Student: The target is small ribosomal subunit protein uS10c from Ochrophyta: MSSLNKHIKTRVRLESFDHKLLTIACNSLIDGISSINGIAKGPIPLPTKKRIYCVLRSPHVDKKSREHFEIKIHKRLLEIYTPQNVENIADSFLKIAIPPGVSIKLS

The starting minibinder is: GNYEVEEFIGFGVRNPKEFIPNPPPPEKMERLLRENAYRIDEMIEEIFEEHEGDDDDSDFELADKIMEAFPKLMREIAEEYYRKNQ

Backbone model:
């Protein structure tokens, strides 16, 4: 009767230094999930993590000449609903072409 | 950086029917969201500043808060647009 009660919910978190790669990865996942009769909801933007690094290139660099680098890690969350007859969702994700530089974590 | 605001604009334009029953066309929806970017930024500040934690469960709680607030904001923006262009 209820088809959604017979679906497995998987939460996929995507992280990348490049938000364009996240968009490409999300689209690839959505397309791949549609081919196995799944439904994708999102992606939902999550807070961008910022990392600040101070780099010294020589032992005589004074504080005024130090370089400060800000690295941003973009995050998105995608909820995927797959039929119960798809037994190993992780193996299905391995078949999907994800750009290099995108980190994917399943829940 | 304003990547968070840009990501929300893209989110709203990609699937506006999830948020608004009769959305403006995509090009106009994008323009509306950009004109109201300050409201998106205020939403981000309210939700992200109040949010504690940096683990998986906190990400899920944050997503729930976003999916409560952002569709409401988009609906308000669309209603204001239609009211002005009667």
């Amino acid at each position: 009767m209820s088809s959604l009660n017979k679906h497995i919910k998987t939460r996929v978190r995507l992280e990348s230094f490049d938000h364009k790669l996240l968009t490409i990865a999300c689209n690839s996942l959505i397309d791949g999930i549609s081919s196995i009769n799944g439904i994708a909801k999102g992606p939902i933007p999550l807070p961008t993590k910022k990392r600040i690094y101070c780099v010294l290139r020589s032992p005589h660099v004074d504080k005024k000449s130090r370089e400060h680098f800000e690295i941003k890690i973009h995050k998105r969350l995608l909820e995927i609903y797959t039929p119960q007859n798809v037994e190993n969702i992780a193996d299905s994700f391995l078949k999907i072409a994800i750009p290099p530089g995108v980190s994917i974590k399943l829940s | 950086g304003n990547y968070e605001v840009e990501e929300f604009i893209g989110f709203g334009v990609r699937n506006p029917k999830e948020f608004i029953p009769n959305p403006p066309p995509p090009e106009k929806m994008e323009r509306l969201l950009r004109e109201n970017a300050y409201r998106i930024d205020e939403m981000i500040e309210e939700i992200f500043e109040e949010h504690e934690g940096d683990d998986d469960d906190s990400d899920f709680e944050l997503a729930d808060k976003i999916m409560e607030a952002f569709p409401k904001l988009m609906r308000e923006i669309a209603e204001e647009y239609y009211r002005k262009n009667q």

Tutor: Every structure and change in binding here is predicted, not measured.

Student: Do p.Asn15Glu and p.Asp59Leu in the binder improve binding, or are they a liability?

Tutor: They're a large predicted liability, so the parent sequence stays. Binder Asp59, in helix 3, forms a salt bridge with target Lys75 and rests against Leu46, while binder Asn15 only grazes target Gly42. The variant cannot be placed reliably. Leucine cannot keep that bridge, a plausible cause, though the swaps aren't separated.

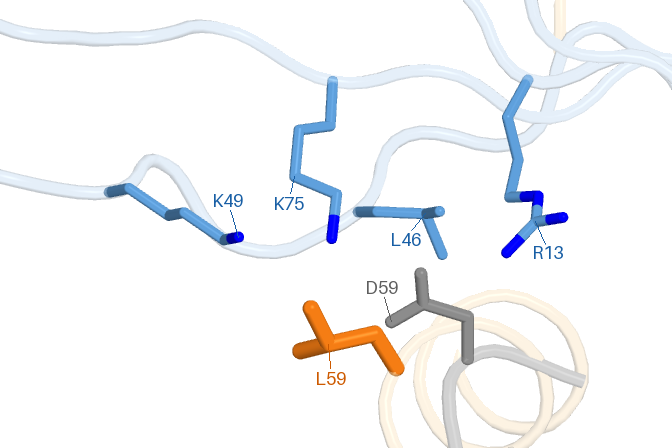
The p.Asp59Leu swap, overlaid on the parent pose, with the old side chain gray, the new one orange, and target Arg13, Leu46, Lys49 and Lys75 blue. The close-ups each come from a single predicted structure, whose polar contacts are dashed; the discussion ignores those that don't recur across predictions.

Student: Claim: the p.Glu49Arg variant is a better binder than the parent sequence. Agree or disagree?

Tutor: Agree, it is predicted to bind better and becomes the parent sequence. Neither side chain at this helix 2 position steadily touches the target. Elsewhere, packing shifts, with binder Tyr3 meeting target Arg76 and binder Glu7 meeting target Pro43, but no direct contact explains the gain.

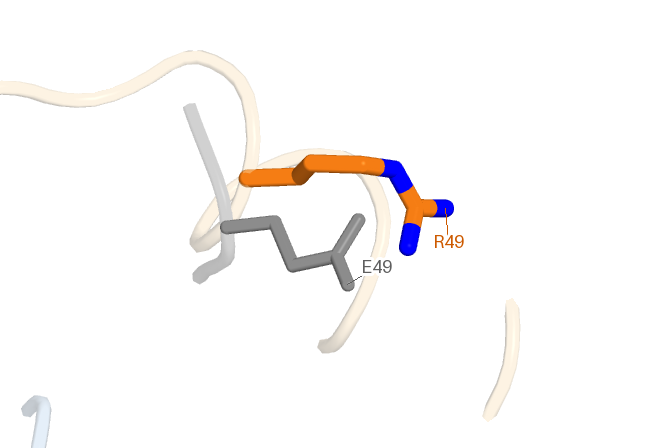
The p.Glu49Arg swap, with no target residue close enough to draw.

Student: Does the variant with p.Phe48Tyr and p.Phe60Pro bind more tightly than the parent sequence?

Tutor: No; predicted binding is weaker. Binder Phe48 lies across target Pro45, Leu46 and Pro47, whereas tyrosine keeps only Pro47. Binder Phe60 covers target Arg11 and Leu77, whereas proline just brushes Arg11 and may also strain helix 3. Either loss could matter.

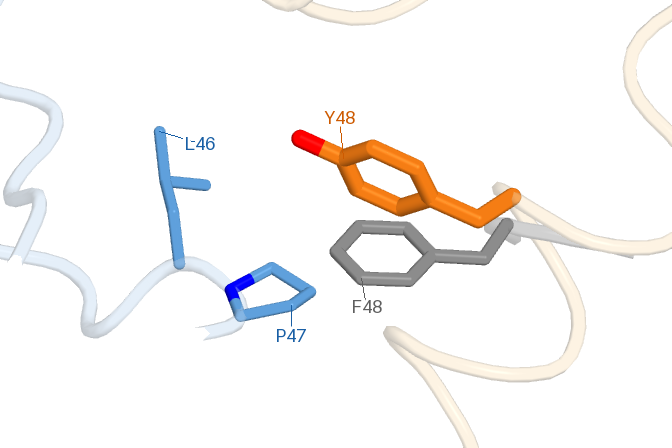
The p.Phe48Tyr swap beside target Leu46 and Pro47.

Student: Do p.Tyr3Phe and p.Phe48Tyr help binding, or hurt it?

Tutor: They're predicted to hurt it. Without its hydroxyl, binder loop residue 3 loses the hydrogen bond to target His74, and it also leaves target Arg76. Binder Tyr48 again reaches only target Pro47, suggesting that an added hydroxyl suits this nonpolar patch poorly, though neither swap is isolated.

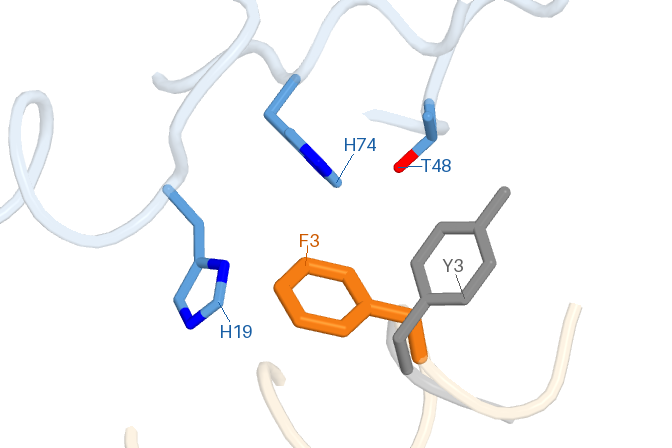
The p.Tyr3Phe swap beside target His19, Thr48 and His74.

Student: Claim: p.Ile44Tyr with p.Asp54Ser makes a better binder. Agree or disagree?

Tutor: Disagree; it is expected to bind worse. Binder Ile44, in helix 2, sits against target Pro45, and the binder's loop residue Asp54 skims target Lys49 and Lys75. Neither replacement holds a contact. The cost may be lost packing, lost attraction to the lysines, or both.

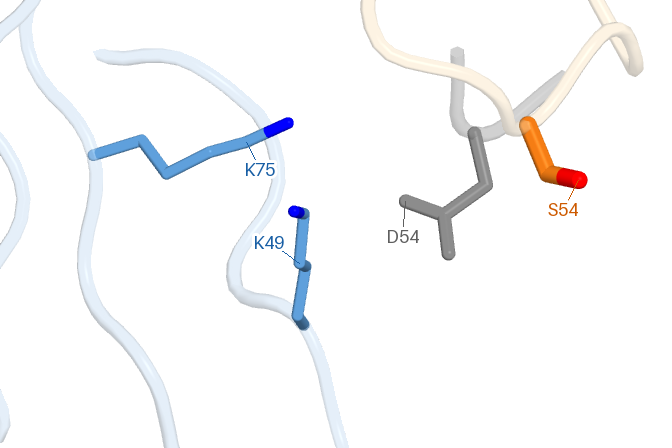
The p.Asp54Ser swap near target Lys49 and Lys75.

Student: Does the variant with p.Glu4Tyr and p.Glu7Tyr bind more tightly?

Tutor: No; computed binding is far weaker. Binder Tyr4 adds hydrogen bonds to target Leu46 and Thr48, and binder Tyr7 bonds to the backbone of target Pro43. But binder Glu7's salt bridge to target Arg76 and hydrogen bond to Thr23 disappear. The new contacts may not repay the loss of that charge pairing.

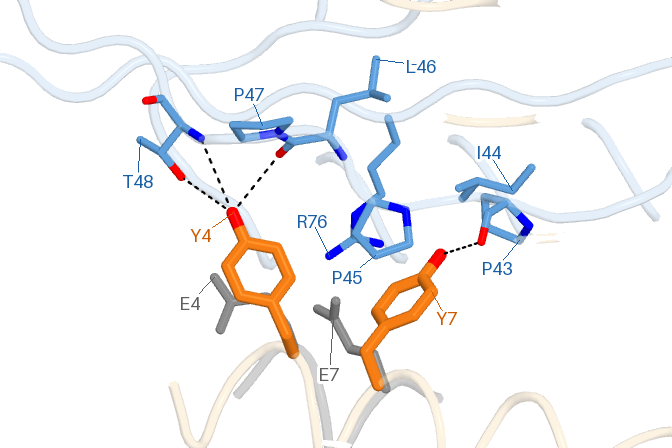
The p.Glu4Tyr and p.Glu7Tyr swaps beside target Pro43 through Thr48 and Arg76.

Student: Are p.Phe11Tyr, p.Arg14Glu and p.Phe60Trp an improvement or a liability?

Tutor: A predicted liability. In helix 1, binder Tyr11 keeps target Gly42 but loses Lys41. Binder Arg14 leans on target Ile30 and donates a hydrogen bond to the Gly42 backbone; the shorter, acidic glutamate does neither. Binder Trp60 keeps phenylalanine's partners, so the helix 1 losses are plausible causes.

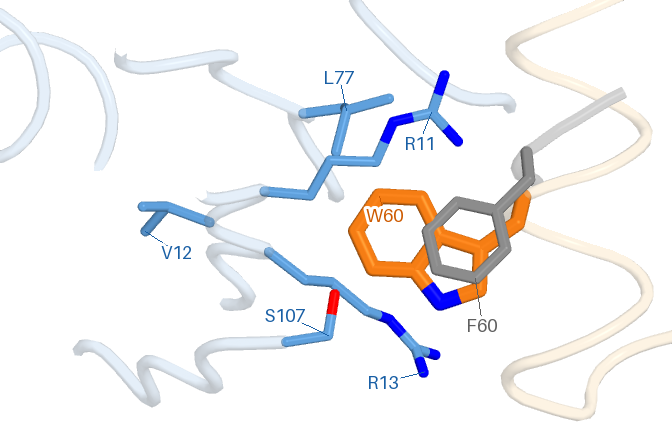
The p.Phe60Trp swap near target Arg11, Arg13 and Leu77.

Student: Claim: p.Ile44Trp with p.Phe60Trp beats the parent sequence. Agree or disagree?

Tutor: Disagree; modelled binding is worse. Binder Trp44 keeps target Pro45 and adds Leu46, while binder Trp60 still meets target Arg11 and Leu77. The contacts don't explain the decline.

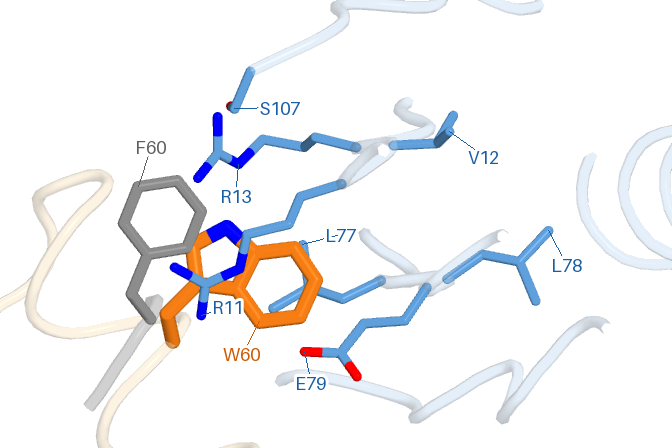
The p.Phe60Trp swap near target Arg11, Arg13, Leu77 and Glu79.

Student: Does the p.Phe19Ile variant bind more tightly?

Tutor: No; predicted binding is weaker. Neither residue at this helix 1 position steadily contacts the target. Elsewhere, binder Asp56 gains a salt bridge to target Lys105, but binder Glu7, Phe11 and Ala63 lose some packing, so the effect is probably indirect.

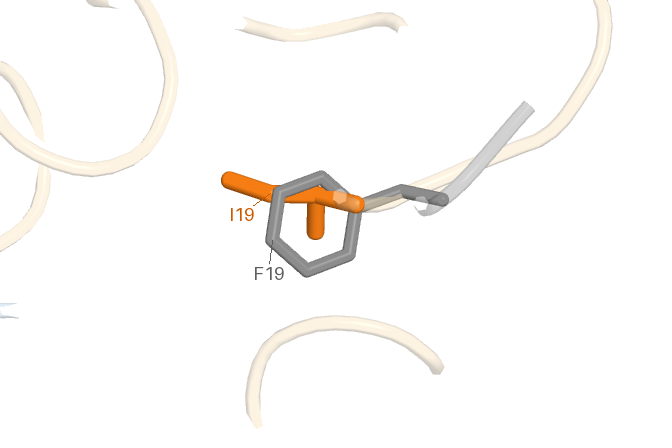
The p.Phe19Ile swap, with no target residue in drawing range.

Student: Do p.Glu4Phe, p.Glu7Pro and p.Phe48Glu improve binding, or are they a liability?

Tutor: They're a large predicted liability, with no dependable placement on the target. Proline removes binder Glu7's pairing with target Arg76 and may disturb helix 1. Glutamate brings charge where binder Phe48 covers a nonpolar patch, and binder Glu4, beside target Pro45, changes too. Their shares can't be separated.

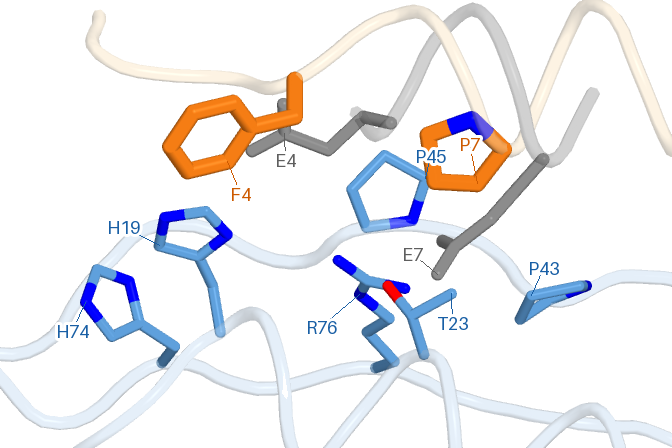
The p.Glu7Pro and p.Glu4Phe swaps near target Thr23, Pro43, Pro45 and Arg76.

Student: Claim: the p.Asp41Arg variant is a better binder. Agree or disagree?

Tutor: Disagree; it is predicted to bind worse. This helix 2 position has no lasting target contact either way. Binder Asp54 gains a salt bridge to target Lys75, while binder Tyr3, Glu4 and Glu7 lose the packing that accompanies p.Glu49Arg. Any link is indirect.

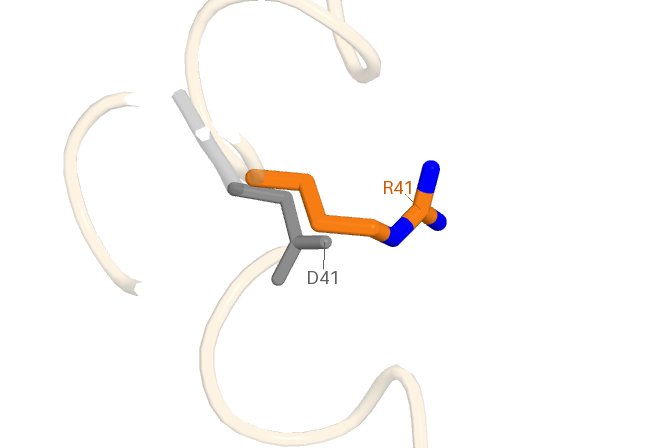
The p.Asp41Arg swap, with no target residue near enough to show.

Student: Does the variant with p.Phe11Leu and p.Asp59Ala bind more tightly?

Tutor: No; expected binding is weaker. The smaller binder Leu11 keeps target Gly42 but no longer reaches Lys41. Binder Ala59 gives up the salt bridge to target Lys75 and only grazes Leu46. Both the ring and the acid may be useful here.

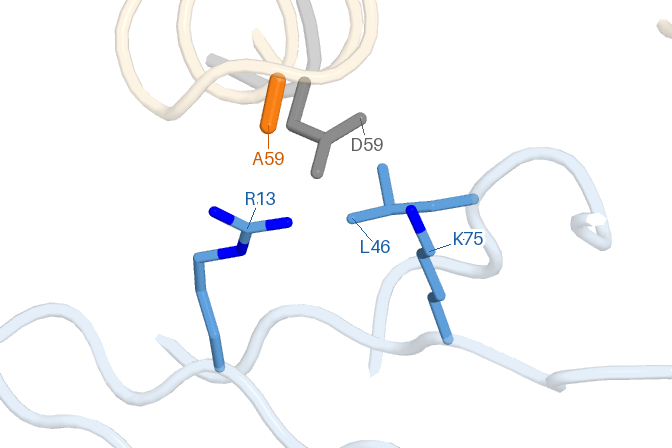
The p.Asp59Ala swap beside target Arg13, Leu46 and Lys75.

Student: Do p.Asn2Asp, p.Phe19Ile and p.Phe60Asp improve binding, or are they a liability?

Tutor: They improve predicted binding, and all three enter the parent sequence. Binder Asn2 has no steady contact, but Asp2 hydrogen-bonds to target Thr48, rests against His74 and uses its backbone to bond with Arg76. Binder Asp60 trades phenylalanine's packing for salt bridges to target Arg11 and Arg13, plus a backbone hydrogen bond to Arg11. Binder Ile19 still has no steady contact and is unfavorable alone, so the acids are the likelier contributors, perhaps by matching these basic surfaces.

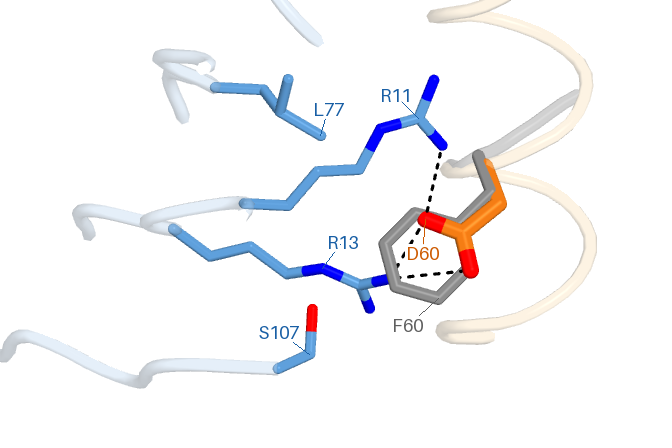
The p.Phe60Asp swap beside target Arg11, Arg13 and Leu77.

Student: Claim: p.Asp56Trp, p.Ala63Met and p.Met67Gln make a better binder. Agree or disagree?

Tutor: Disagree; predicted binding is far worse, and the bound arrangement is uncertain. In the parent's helix 3, Asp56 engages target Arg13 and Lys105, binder Ala63 fits against target Leu77, and binder Met67 touches target Lys41, Ile44 and Glu79. Lost charge, crowding and added polarity could each contribute.

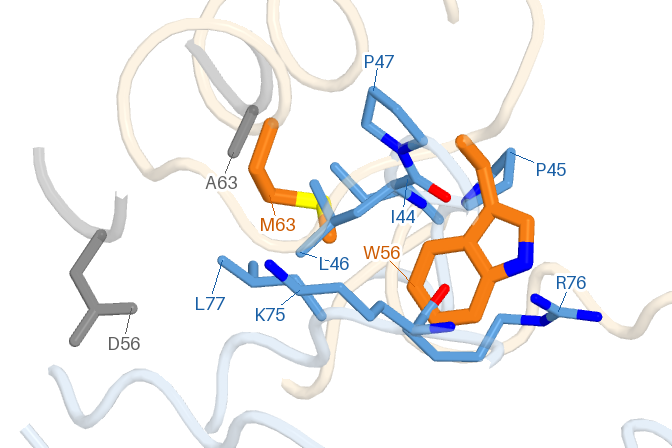
The p.Asp56Trp and p.Ala63Met swaps, overlaid on the parent pose, near target Ile44, Leu46, Lys75 and Leu77.

Student: Does the p.Arg14His variant bind more tightly?

Tutor: No; computed binding is weaker. Binder Arg14 lies against target Ile30 and hydrogen-bonds to the Gly42 backbone. Histidine loses the bond and scarcely reaches Ile30. This isolated swap suggests that arginine's reach and donor groups matter, which also fits the glutamate variant.

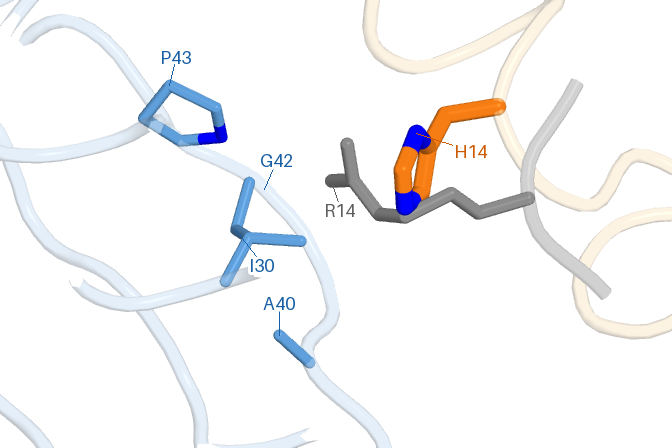
The p.Arg14His swap near target Ile30, Ala40, Gly42 and Pro43.

Student: Are p.Phe8Asn, p.Asp54Asn and p.Asp60Gln an improvement or a liability?

Tutor: A large predicted liability, leaving no trustworthy placement. The swaps remove binder Phe8's ring from target Pro45, binder Asp54's charge near target Lys49, and binder Asp60's charge at target Arg11 and Arg13. Neutral amides probably replace neither the nonpolar packing nor the salt bridges.

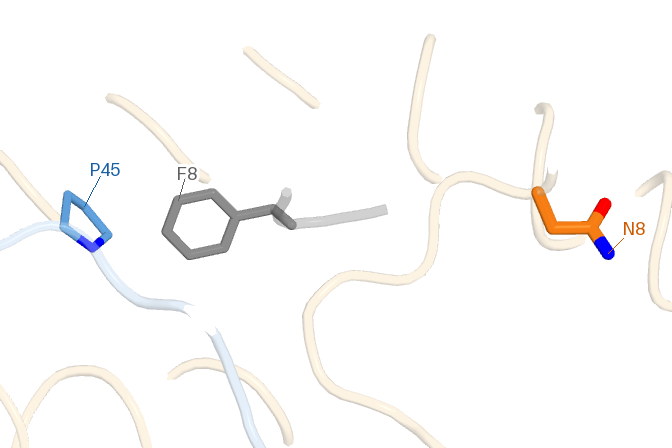
The p.Phe8Asn swap, overlaid on the parent pose, beside target Pro45.

Student: Claim: p.Pro16Ile with p.Lys65Arg makes a better binder. Agree or disagree?

Tutor: Agree, it is predicted to bind better, and both swaps are kept. Neither position steadily touches the target before or after, but binder Asn15 gains a hydrogen bond to the backbone of target Ala40. Removing the neighboring proline might let helix 1 settle, though neither swap can be credited alone.

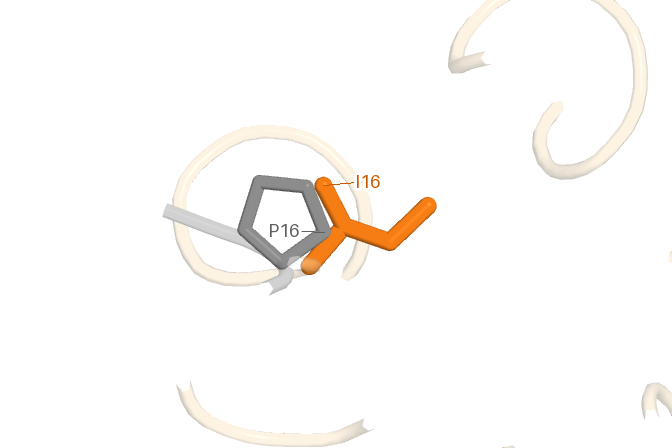
The p.Pro16Ile swap, with no target residue close enough to draw.

Student: Which design is best overall?

Tutor: That one, carrying p.Asn2Asp, p.Pro16Ile, p.Phe19Ile, p.Glu49Arg, p.Phe60Asp and p.Lys65Arg. It is predicted to bind far better than the start, with a confidently modelled interface: GDYEVEEFIGFGVRNIKEIIPNPPPPEKMERLLRENAYRIDEMIEEIFREHEGDDDDSDDELADRIMEAFPKLMREIAEEYYRKNQ

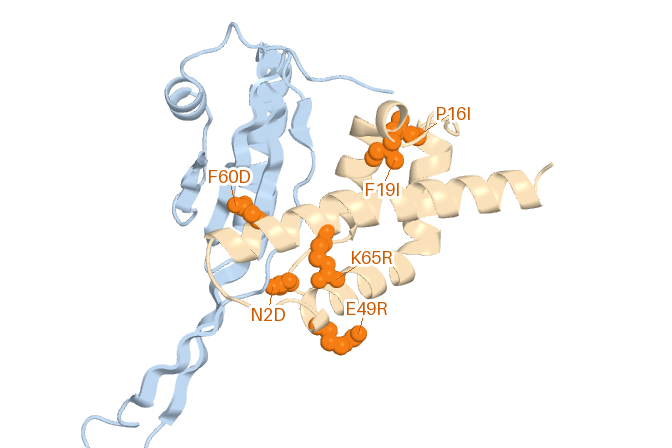
The final complex, with the target pale blue, the binder pale orange and side chains that differ from the start as orange spheres.

Student: What does this target want from a binder?

Tutor: The predictions favor a nonpolar center ringed by acids. Binder Phe8, Phe11, Ile44, Phe48, Leu62, Ile66 and Met67 cover the target loop from Gly42 to Pro47, and the small binder Ala63 meets target Leu77.

Around them, binder Glu7, Asp56 and Asp59 pair with target Arg76, Lys105 and Lys75 respectively, and binder Asp60 with target Arg11 and Arg13. Binder Asp2 hydrogen-bonds to target Thr48, while binder Arg14 supplies a long donor for the target backbone.

The predictions disfavor neutralizing those acids, shortening Arg14, making the central rings polar, adding bulky aromatics, or putting proline in the contacting helices, though most of that evidence comes from combined swaps. They also favor attention to positions off the interface, such as binder 19 and 49, where a single swap can lower or raise expected binding.